A protein surface crowded with carboxylates poses an awkward problem for a binder. Acidic side chains are comfortable in water, and covering them costs energy unless they receive hydrogen bonds or opposite charges in return. The site considered here, on a protein-tyrosine-phosphatase from Bacillota, mixed such aspartates and glutamates with tyrosines, a histidine and exposed backbone. Every structure and outcome described below came from computation, and none was measured.

Target sequence: MIDLHIHILPGVDDGAKTVYTALQMAEMAEDTGTDIMVVTPHANMPGIYENTYDDHYKEKFRLLERTFQEQHLQIQLIQGMEIFVTDDVVEKLDRHELITLNHTRVPLVEFDFNEHFDYMQTMLQTLIDHHYQPLLAHPERYRTFRYEPEKMALLKQMGVLIQVNKSSVLGHFGRSIQKCADFFLNHGWVDVAASDAHGVRSRTPELDDLYYYLDAEYGLAETLLEDNPRRILSPAKVK

The starting design was a helical minibinder of 68 residues, which met the target along its first helix.

Starting sequence: MIELTDEEIIELRKAIRAYRRKGREAAFYSNHYAKNPEILRRLRKEYAKEMAELKAEIEELIEEILAK

Co-folded model of the target and the binder:
């Protein structure tokens, strides 16, 4: 399986605080069938997590790679970010201050959970107009879609990709969020599922139960955890 | 004889993980189909066979290591 969304870069956000915690998370992921993971720390979040693609990111990523090799972990690590959308997000992507998943044209992006639909639609369209294909993180957690999940149709018509959280699908965030994820899944609007893992006690990177649940309830496990993630990580062909 | 090579460590970990994952898979589907006795009996028989094969692979790897 391929996990496009995990907070495993140590000491930079609300995920893994130490390389030891990151190693424990990786062991849980490999034990449950993860082969590839994209390291996606919170980025561009004003006053909270102001991470950018700099030497500090690159040094932490290399440390993580060396630790995995020394510990005989077979998981392939890929560079990425969970980007909080700001008005200047395209400029920052173009300057390589923020990075996409595997340096493709697909940025993983998020908004405040109480953000207005019109702002989200405008900024996602702006990304598309500048030749990015945004992957919208966990929209089932956003107030707009919990109230009016049918509005996702408008984003799908624009070409927006969506990622649902493991914990949303399995009901760990409660019935309201689970119902929103179920609504998206039944409409065929979900492109990927991912852990959005933050630790080893809750919001874990274990994906096997999610795979079995998606298989049994929707028949979508291979699509959302293997085929679509692999396609997203592949370089776009010119023409 | 008591020291493992890197390759032996990797192969043994892969085999143990495969066994554990199959056990977790078996637990999930047995619970999911708990109210369908026909499906449940078939699944339990298939998982018992697969788990035995995976266990035999682990035992074979251990025997090869001990025979050095």
């Amino acid at each position: 399986m391929i996990d496009l969304h995990i907070h495993i870069l140590p000491g930079v956000d609300d995920g893994a605080k130490t390389v030891y915690t990151a190693l424990q998370m990786a062991e849980m992921a490999e034990d449950t069938g993860t082969d590839i993971m994209v390291v996606t720390p919170h980025a561009n979040m004003p006053g909270i997590y102001e991470n950018t693609y700099d030497d500090h990111y690159k040094e932490k990523f290399r440390l993580l790679e060396r630790t995995f090799q020394e510990q005989h972990l077979q998981i392939q690590l890929i560079q990425g970010m969970e980007i909080f959308v700001t008005d200047d997000v395209v400029e920052k992507l173009d300057r390589h201050e923020l990075i996409t998943l595997n340096h493709t044209r697909v940025p993983l992006v998020e908004f405040d959970f109480n953000e207005h639909f019109d702002y989200m639609q405008t900024m996602l369209q702006t990304l598309i107009d500048h030749h990015y294909q945004p992957l919208l993180a966990h929209p089932e957690r956003y107030r707009t879609f919990r109230y009016e999940p049918e509005k996702m149709a408008l984003l799908k018509q624009m070409g927006v990709l969506i990622q649902v959280n493991k914990s949303s699908v399995l009901g760990h965030f409660g019935r309201s969020i689970q119902k929103c994820a179920d609504f998206f899944l039944n409409h065929g609007w979900v492109d990927v599922a991912a852990s959005d893992a933050h630790g080893v006690r809750s919001r874990t990177p274990e994906l096997d139960d999610l795979y079995y649940y998606l298989d049994a309830e929707y028949g979508l496990a291979e699509t959302l955890l293997e085929d679509n993630p692999r396609r997203i990580l592949s370089p776009a062909k010119v023409k | 004889m008591i020291e493992l090579t890197d390759e032996e460590i990797i192969e043994l970990r892969k085999a143990i993980r495969a066994y554990r994952r199959k056990g977790r898979e078996a637990a999930f589907y047995s619970n999911h189909y708990a109210k369908n006795p026909e499906i449940l009996r078939r699944l339990r028989k298939e998982y018992a066979k697969e788990m035995a094969e995976l266990k035999a692979e682990i035992e074979e790897l251990i025997e090869e290591i001990l025979a050095k």

Each mutant was made from the current lead, meaning the best design up to that point, and compared with it. Changes always refer to the binder, and target residues are identified as such.

## Mutant 1: R20->A

Binder R20, in the first helix, formed a salt bridge with target D31. The prediction was that taking on R20->A would impair engagement with the target.

No reliable bound arrangement emerged, so there were no new contacts to inspect. Alanine has neither the reach nor the charge to pair with an aspartate, making the lost salt bridge the likely cause. The starting design remained the current lead.

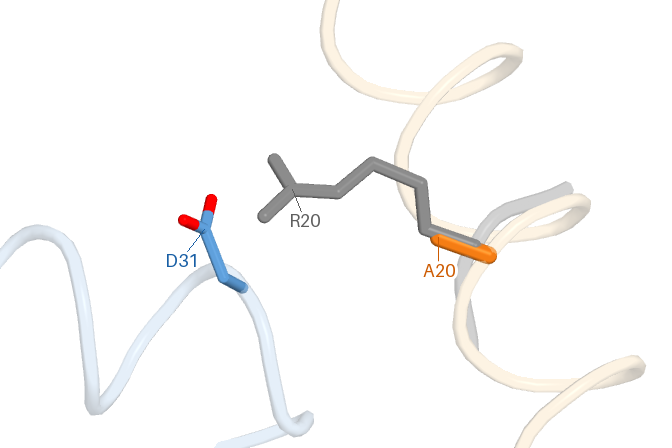
R20->A beside target D31, with the old side chain in gray, the new one in orange and the target in blue. Each close-up shows one of several predicted models, with close polar atoms joined by dashes; the text follows the consensus of the predictions, so the two can differ.

## Mutant 2: F28->W

Farther along the same helix, F28 rested against target Y212 and Y213. Modeling suggested that, upon F28->W, the binder gained affinity for the target.

The tryptophan kept both tyrosine contacts and also reached target D209 and A216. Its larger ring system probably covered this stretch of target helix more completely, shielding more surface from water. The change was carried forward.

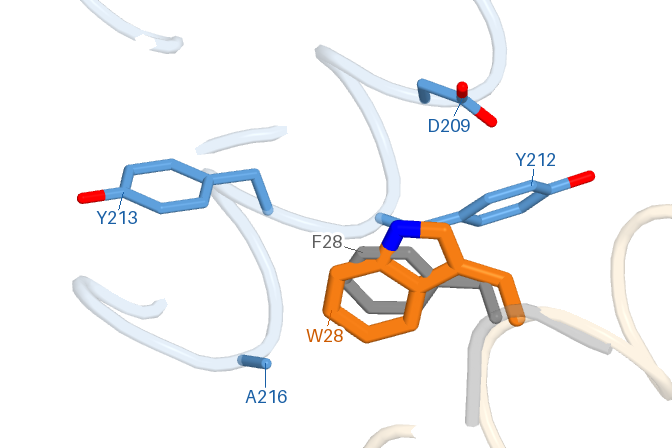
F28->W with target D209, Y212, Y213 and A216.

## Mutant 3: Y29->D

Binder Y29 lay against target Y212 and hydrogen-bonded to target D215. Checked in silico, Y29->D looked like a large downgrade.

The mutant could not be placed on the target with confidence. Tyrosine offers both a ring for packing and a hydroxyl that can donate to a carboxylate. Aspartate offers neither, and its charge was probably unwelcome near target D215. Y29 was kept.

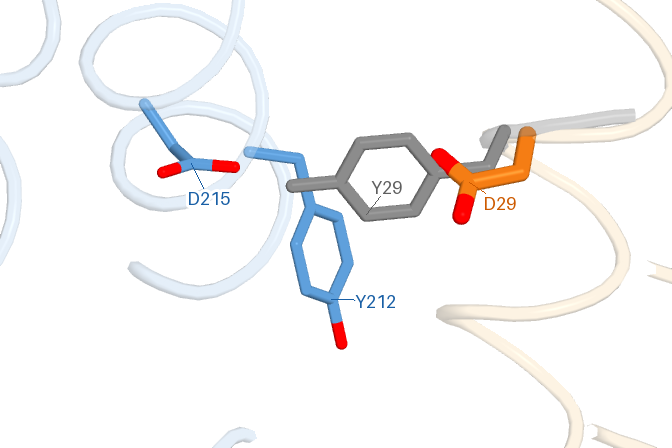
Y29->D laid onto the earlier design's pose, near target Y212 and D215.

## Mutant 4: E25->R

Binder E25 also touched target Y212, and this change reversed its charge. What E25->R produced, in the prediction, was much weaker binding.

The modeling settled on no convincing complex. A positive charge might seem a natural match for an acidic target, but overall charge says little about an individual position. Arginine may have fitted poorly or disturbed the charge balance of an already arginine-rich helix, although the one packing partner did not explain so large a loss. The change was dropped.

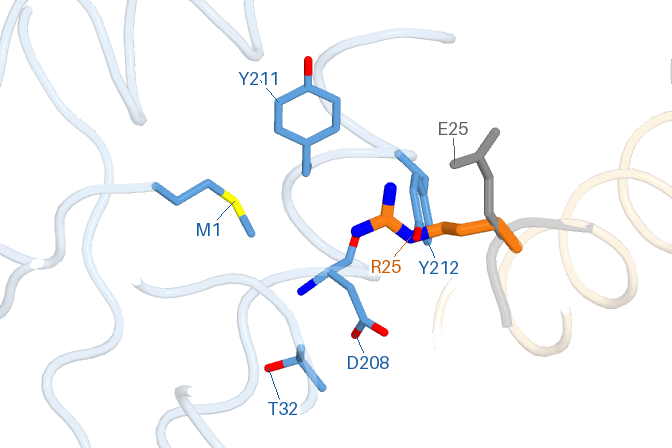
E25->R superimposed on the earlier design's pose, with target M1, T32, D208, Y211 and Y212.

## Mutant 5: D6->Y + R21->G + R24->Q + E25->P

In the current lead, D6 touched target H72, and R21 lay across target D31, T32 and G33. R24 formed a salt bridge with target D208, while E25 met target Y212. Put simply, these changes together were predicted to make the binder stick far less tightly.

Its position on the target became uncertain. Two arginines were gone, and the contact helix had acquired a flexible glycine and a proline, which cannot donate a backbone hydrogen bond. Both lost contacts and a weakened helix were plausible causes, but no single change could be blamed. None was retained.

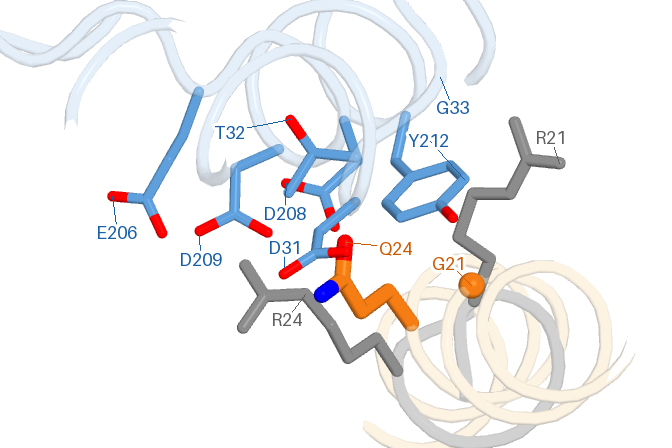
R24->Q and R21->G laid onto the earlier design's pose, with target residues including D31, T32, G33 and D208.

## Mutant 6: E25->L

This change put a hydrophobic side chain where binder E25 met target Y212. If the binder took on E25->L, the calculation indicated, its engagement would likely be severely impaired.

Again there was no trustworthy bound structure. Leucine favors helices and often packs well against aromatic rings, yet like arginine it failed to replace glutamate. The carboxylate itself may have mattered, perhaps by steadying neighboring binder arginines, though the target contacts left this unresolved. E25 stayed.

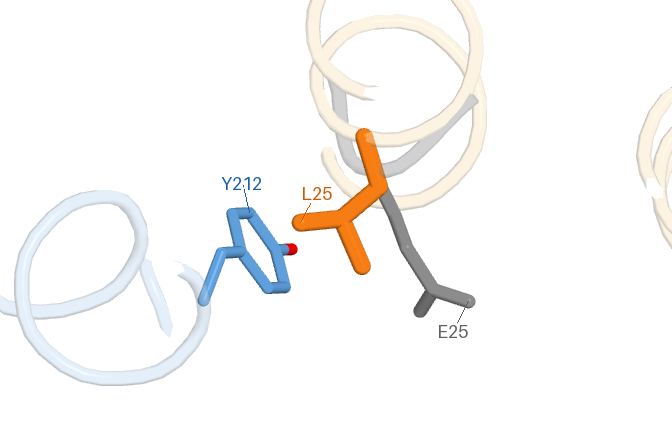
E25->L placed on the earlier design's pose, next to target Y212.

## Mutant 7: R13->K

Binder R13 hydrogen-bonded to the backbone of target Q71 and H72. Modeling suggested that, upon R13->K, the binder roughly retained its affinity.

Lysine kept the bond to target Q71 but not that to target H72. A long, positively charged donor apparently sufficed here, without arginine's particular geometry. With no clear gain, the current lead kept R13.

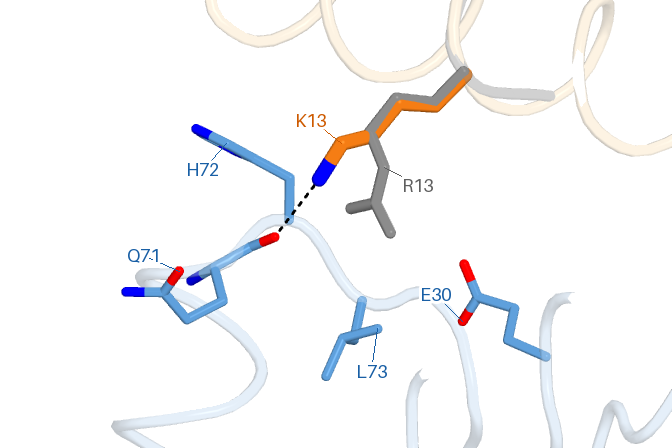
R13->K with target E30, Q71, H72 and L73.

## Mutant 8: R17->H + W28->F + P37->K + L40->V

Binder R17 lay against target E30 and D31, forming a salt bridge with the former. W28 covered target D209, Y212, Y213 and A216, while P37 and L40, in the second helix, had no consistent target contact. Checked in silico, the combination looked like a downgrade.

H17 touched and hydrogen-bonded to target D31, F28 fell short of target D209, and binder R21 gained a backbone hydrogen bond with target Y212. Undoing the earlier tryptophan gain probably contributed, but the other changes could not be judged separately. The set was discarded.

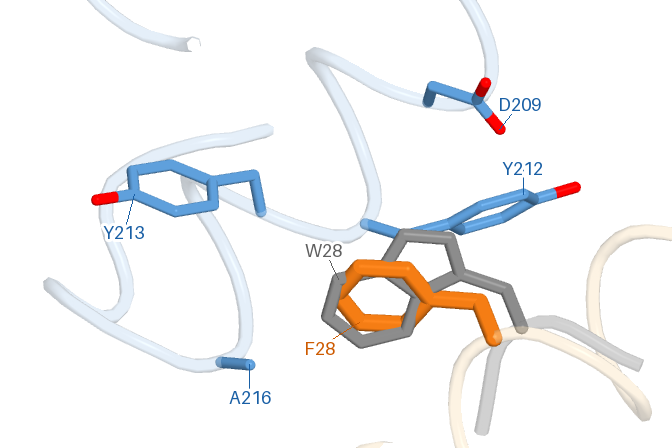
W28->F with target D209, Y212, Y213 and A216.

## Mutant 9: R17->Q

Here R17 alone was replaced, removing the charge that paired with target E30 from a side chain that also touched target D31. What R17->Q produced was tighter predicted binding.

Glutamine hydrogen-bonded to both target acids and still rested against target E30, although binder R21 lost its packing against target D31 and T32. A salt bridge is not automatically the best way to meet a carboxylate: the shorter, neutral amide may have fitted this spacing better and cost less to take out of water. This mutant became the current lead.

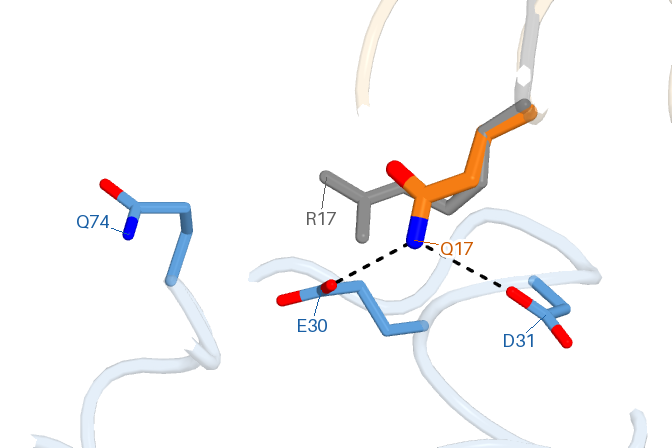
R17->Q with target E30, D31 and Q74.

## Mutant 10: S30->I + H32->Y + L40->V + E57->D

Of these binder residues, only H32 had a steady partner, target A216. S30 sat in the first helix, and L40 and E57 in the second. Put simply, the combination made the modeled binder stick more tightly.

Y32 kept the contact with target A216 and extended to target E217, adding both packing and a hydrogen bond. The other new residues made no lasting target contact. Tyrosine's longer reach was an attractive explanation, but it was not tested alone, and effects on the binder's fold remained possible. All four changes were carried forward.

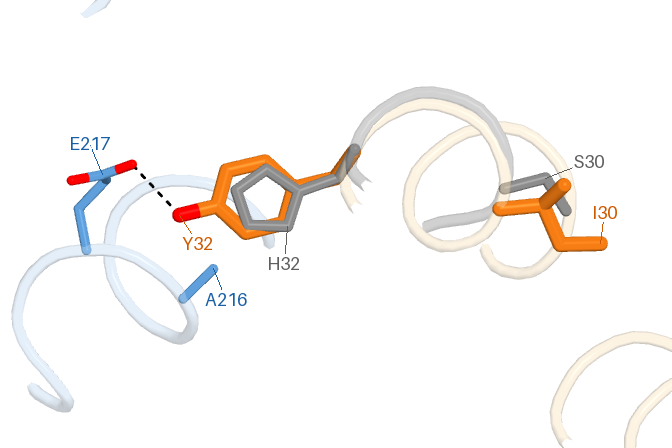
H32->Y and S30->I, with target A216 and E217.

## Mutant 11: A56->G

Binder A56 lay in the second helix, with no regular partner on the target. With A56->G, engagement was expected to be preserved.

Glycine likewise stayed clear of the interface. It usually destabilizes helices, but any such cost here seemed too small to affect the modeled binding. The current lead kept alanine.

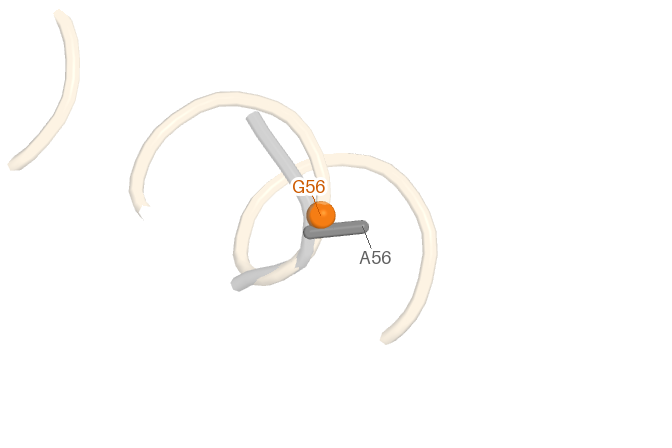
A56->G, with no target residue close enough to be drawn.

## Mutant 12: E60->A

About one turn farther along, E60 also lacked a steady target contact. Modeling suggested that, upon E60->A, affinity stayed about the same.

Alanine gained no contact. Removing a negative charge can ease repulsion from an acidic surface, but this one was probably too distant to matter. The change was not adopted.

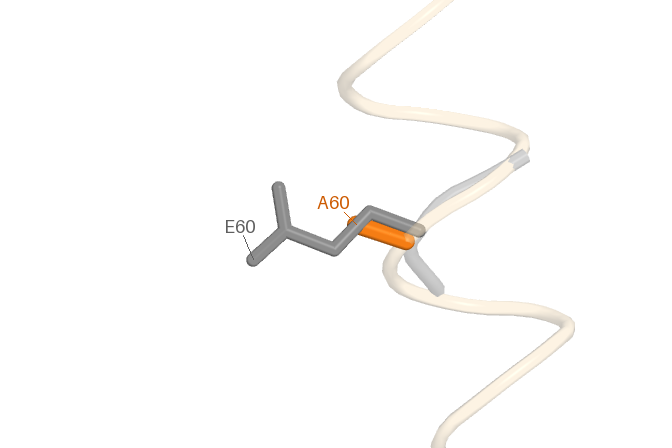
E60->A, with no target residue within drawing range.

## Mutant 13: R41->A

Binder R41 carried a positive charge on the second helix and had no persistent target partner. Checked in silico, R41->A looked like a wash.

A41 had no partner either. The same substitution had been costly at position 20, which suggested that an arginine's value depended on its placement more than on its contribution to net charge. The current lead was unchanged.

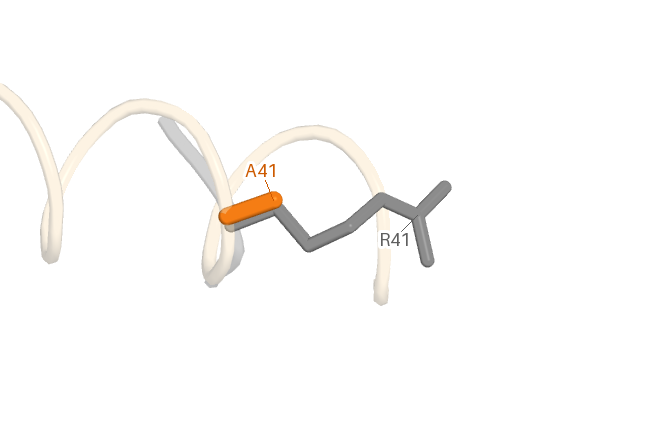
R41->A, with no target residue near enough to show.

## Mutant 14: W28->N

This change put a small amide in place of the ring that spanned target D209, Y212, Y213 and A216. What W28->N produced was far weaker computed binding.

Asparagine hydrogen-bonded to target D209 and touched both it and target Y212, but no longer reached target Y213 or A216. Binder Y32 also lost its packing against target E217. Elsewhere, R13 gained a bond to the backbone of target Q71, and R24 gained packing against target D208 and a salt bridge with target D209. These additions apparently could not replace broad aromatic coverage, and W28 stayed.

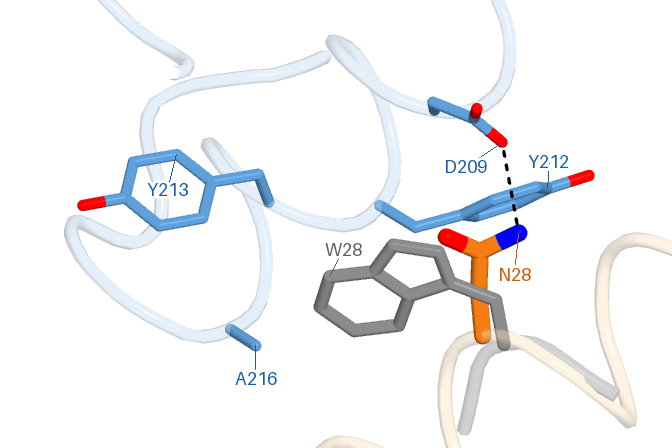
W28->N with target D209, Y212, Y213 and A216.

## Mutant 15: D6->P + I9->L + R21->N + R24->S

Binder D6 and I9 both leaned on target H72. R21 bonded to the backbone of target E30 and D31 and touched target G33, while R24 paired with target D208. Put simply, these changes were predicted to make the binder stick less tightly.

The binder adopted a different pose, in which N21 met target F173 while P6, L9 and S24 had no stable partners. Losing several anchors along the helix may have let it shift, though their separate contributions were unknown. The changes were set aside.

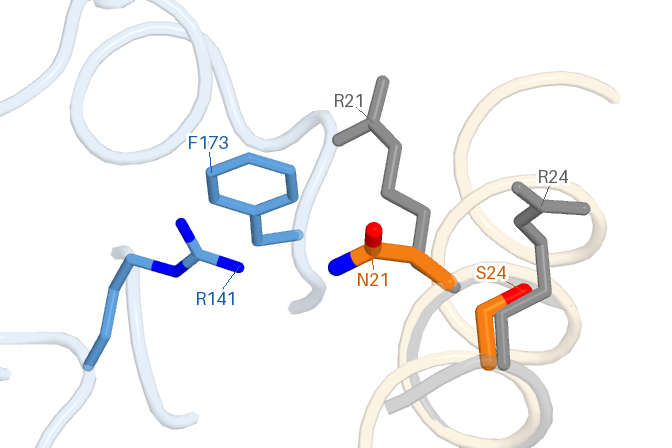
R21->N and R24->S, with the old binder laid onto the new pose, near target R141 and F173.

## Mutant 16: W28->F

This change exchanged the tryptophan over target D209, Y212, Y213 and A216 for the original phenylalanine, now with Q17 and Y32 present. If the binder took on W28->F, its engagement was predicted to be impaired.

Phenylalanine touched only target Y212 and Y213. Binder R13 gained bonds to the backbone of target Q71 and H72, plus packing against the latter, evidently without compensating. The loss was smaller than with asparagine, consistent with a preference for a large aromatic surface. W28 was retained.

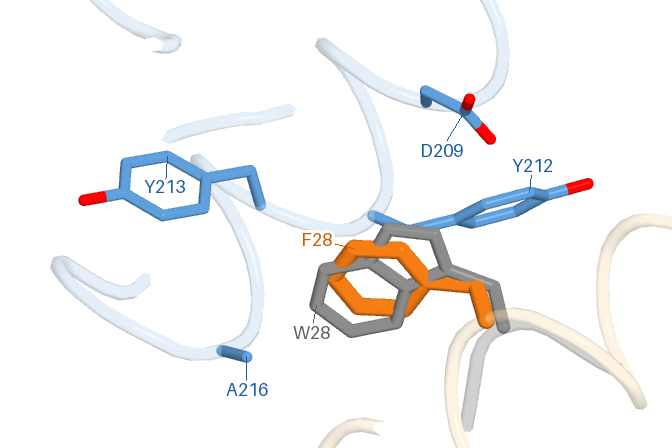
W28->F beside target D209, Y212, Y213 and A216.

## The resulting design

The best design overall was mutant 10, which carried R17->Q + F28->W + S30->I + H32->Y + L40->V + E57->D relative to the start. It was predicted to bind far better than the starting design, and its interface was modeled with confidence.

Final sequence: MIELTDEEIIELRKAIQAYRRKGREAAWYINYYAKNPEIVRRLRKEYAKEMAELKADIEELIEEILAK

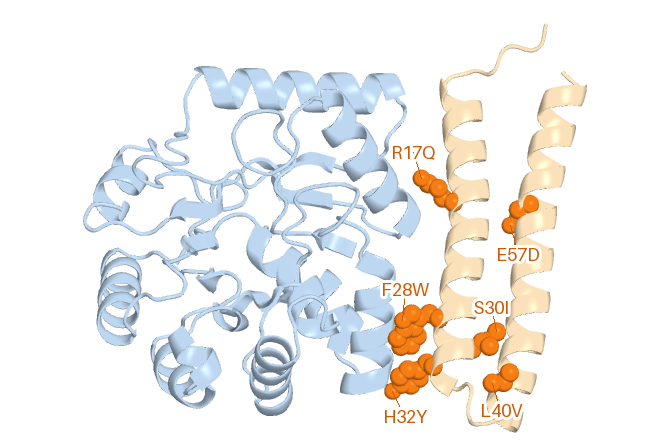
The whole final complex, with the target in pale blue, the binder in pale orange and the side chains that differ from the start as orange spheres.

## What this target wants

The predictions favored a helix with an aromatic end and a polar middle. At the aromatic end, binder position 28 did best with tryptophan, then phenylalanine, then asparagine, in step with their coverage of the patch around target Y212 and Y213. Binder Y29 and Y32 combined packing with hydrogen bonds to target D215 and E217, respectively, although the benefit of Y32 was never isolated.

In the middle, the predictions favored well-placed donors for the target's acids: glutamine at binder position 17 for target E30 and D31, and arginine at position 20 for target D31. Position 13, whose arginine finally paired with target E30, had also accepted lysine. Binder R21 met the target's backbone and R24 paired with target D208, while D6 and I9 rested on target H72, but these four were changed only in groups. Binder I10, against target Q74, went untested.

The predictions argued against shrinking the aromatic residues at 28 and 29, replacing E25 with arginine or leucine, and stripping several contacts while introducing proline or glycine into the first helix. The single changes tried on the second helix made little predicted difference.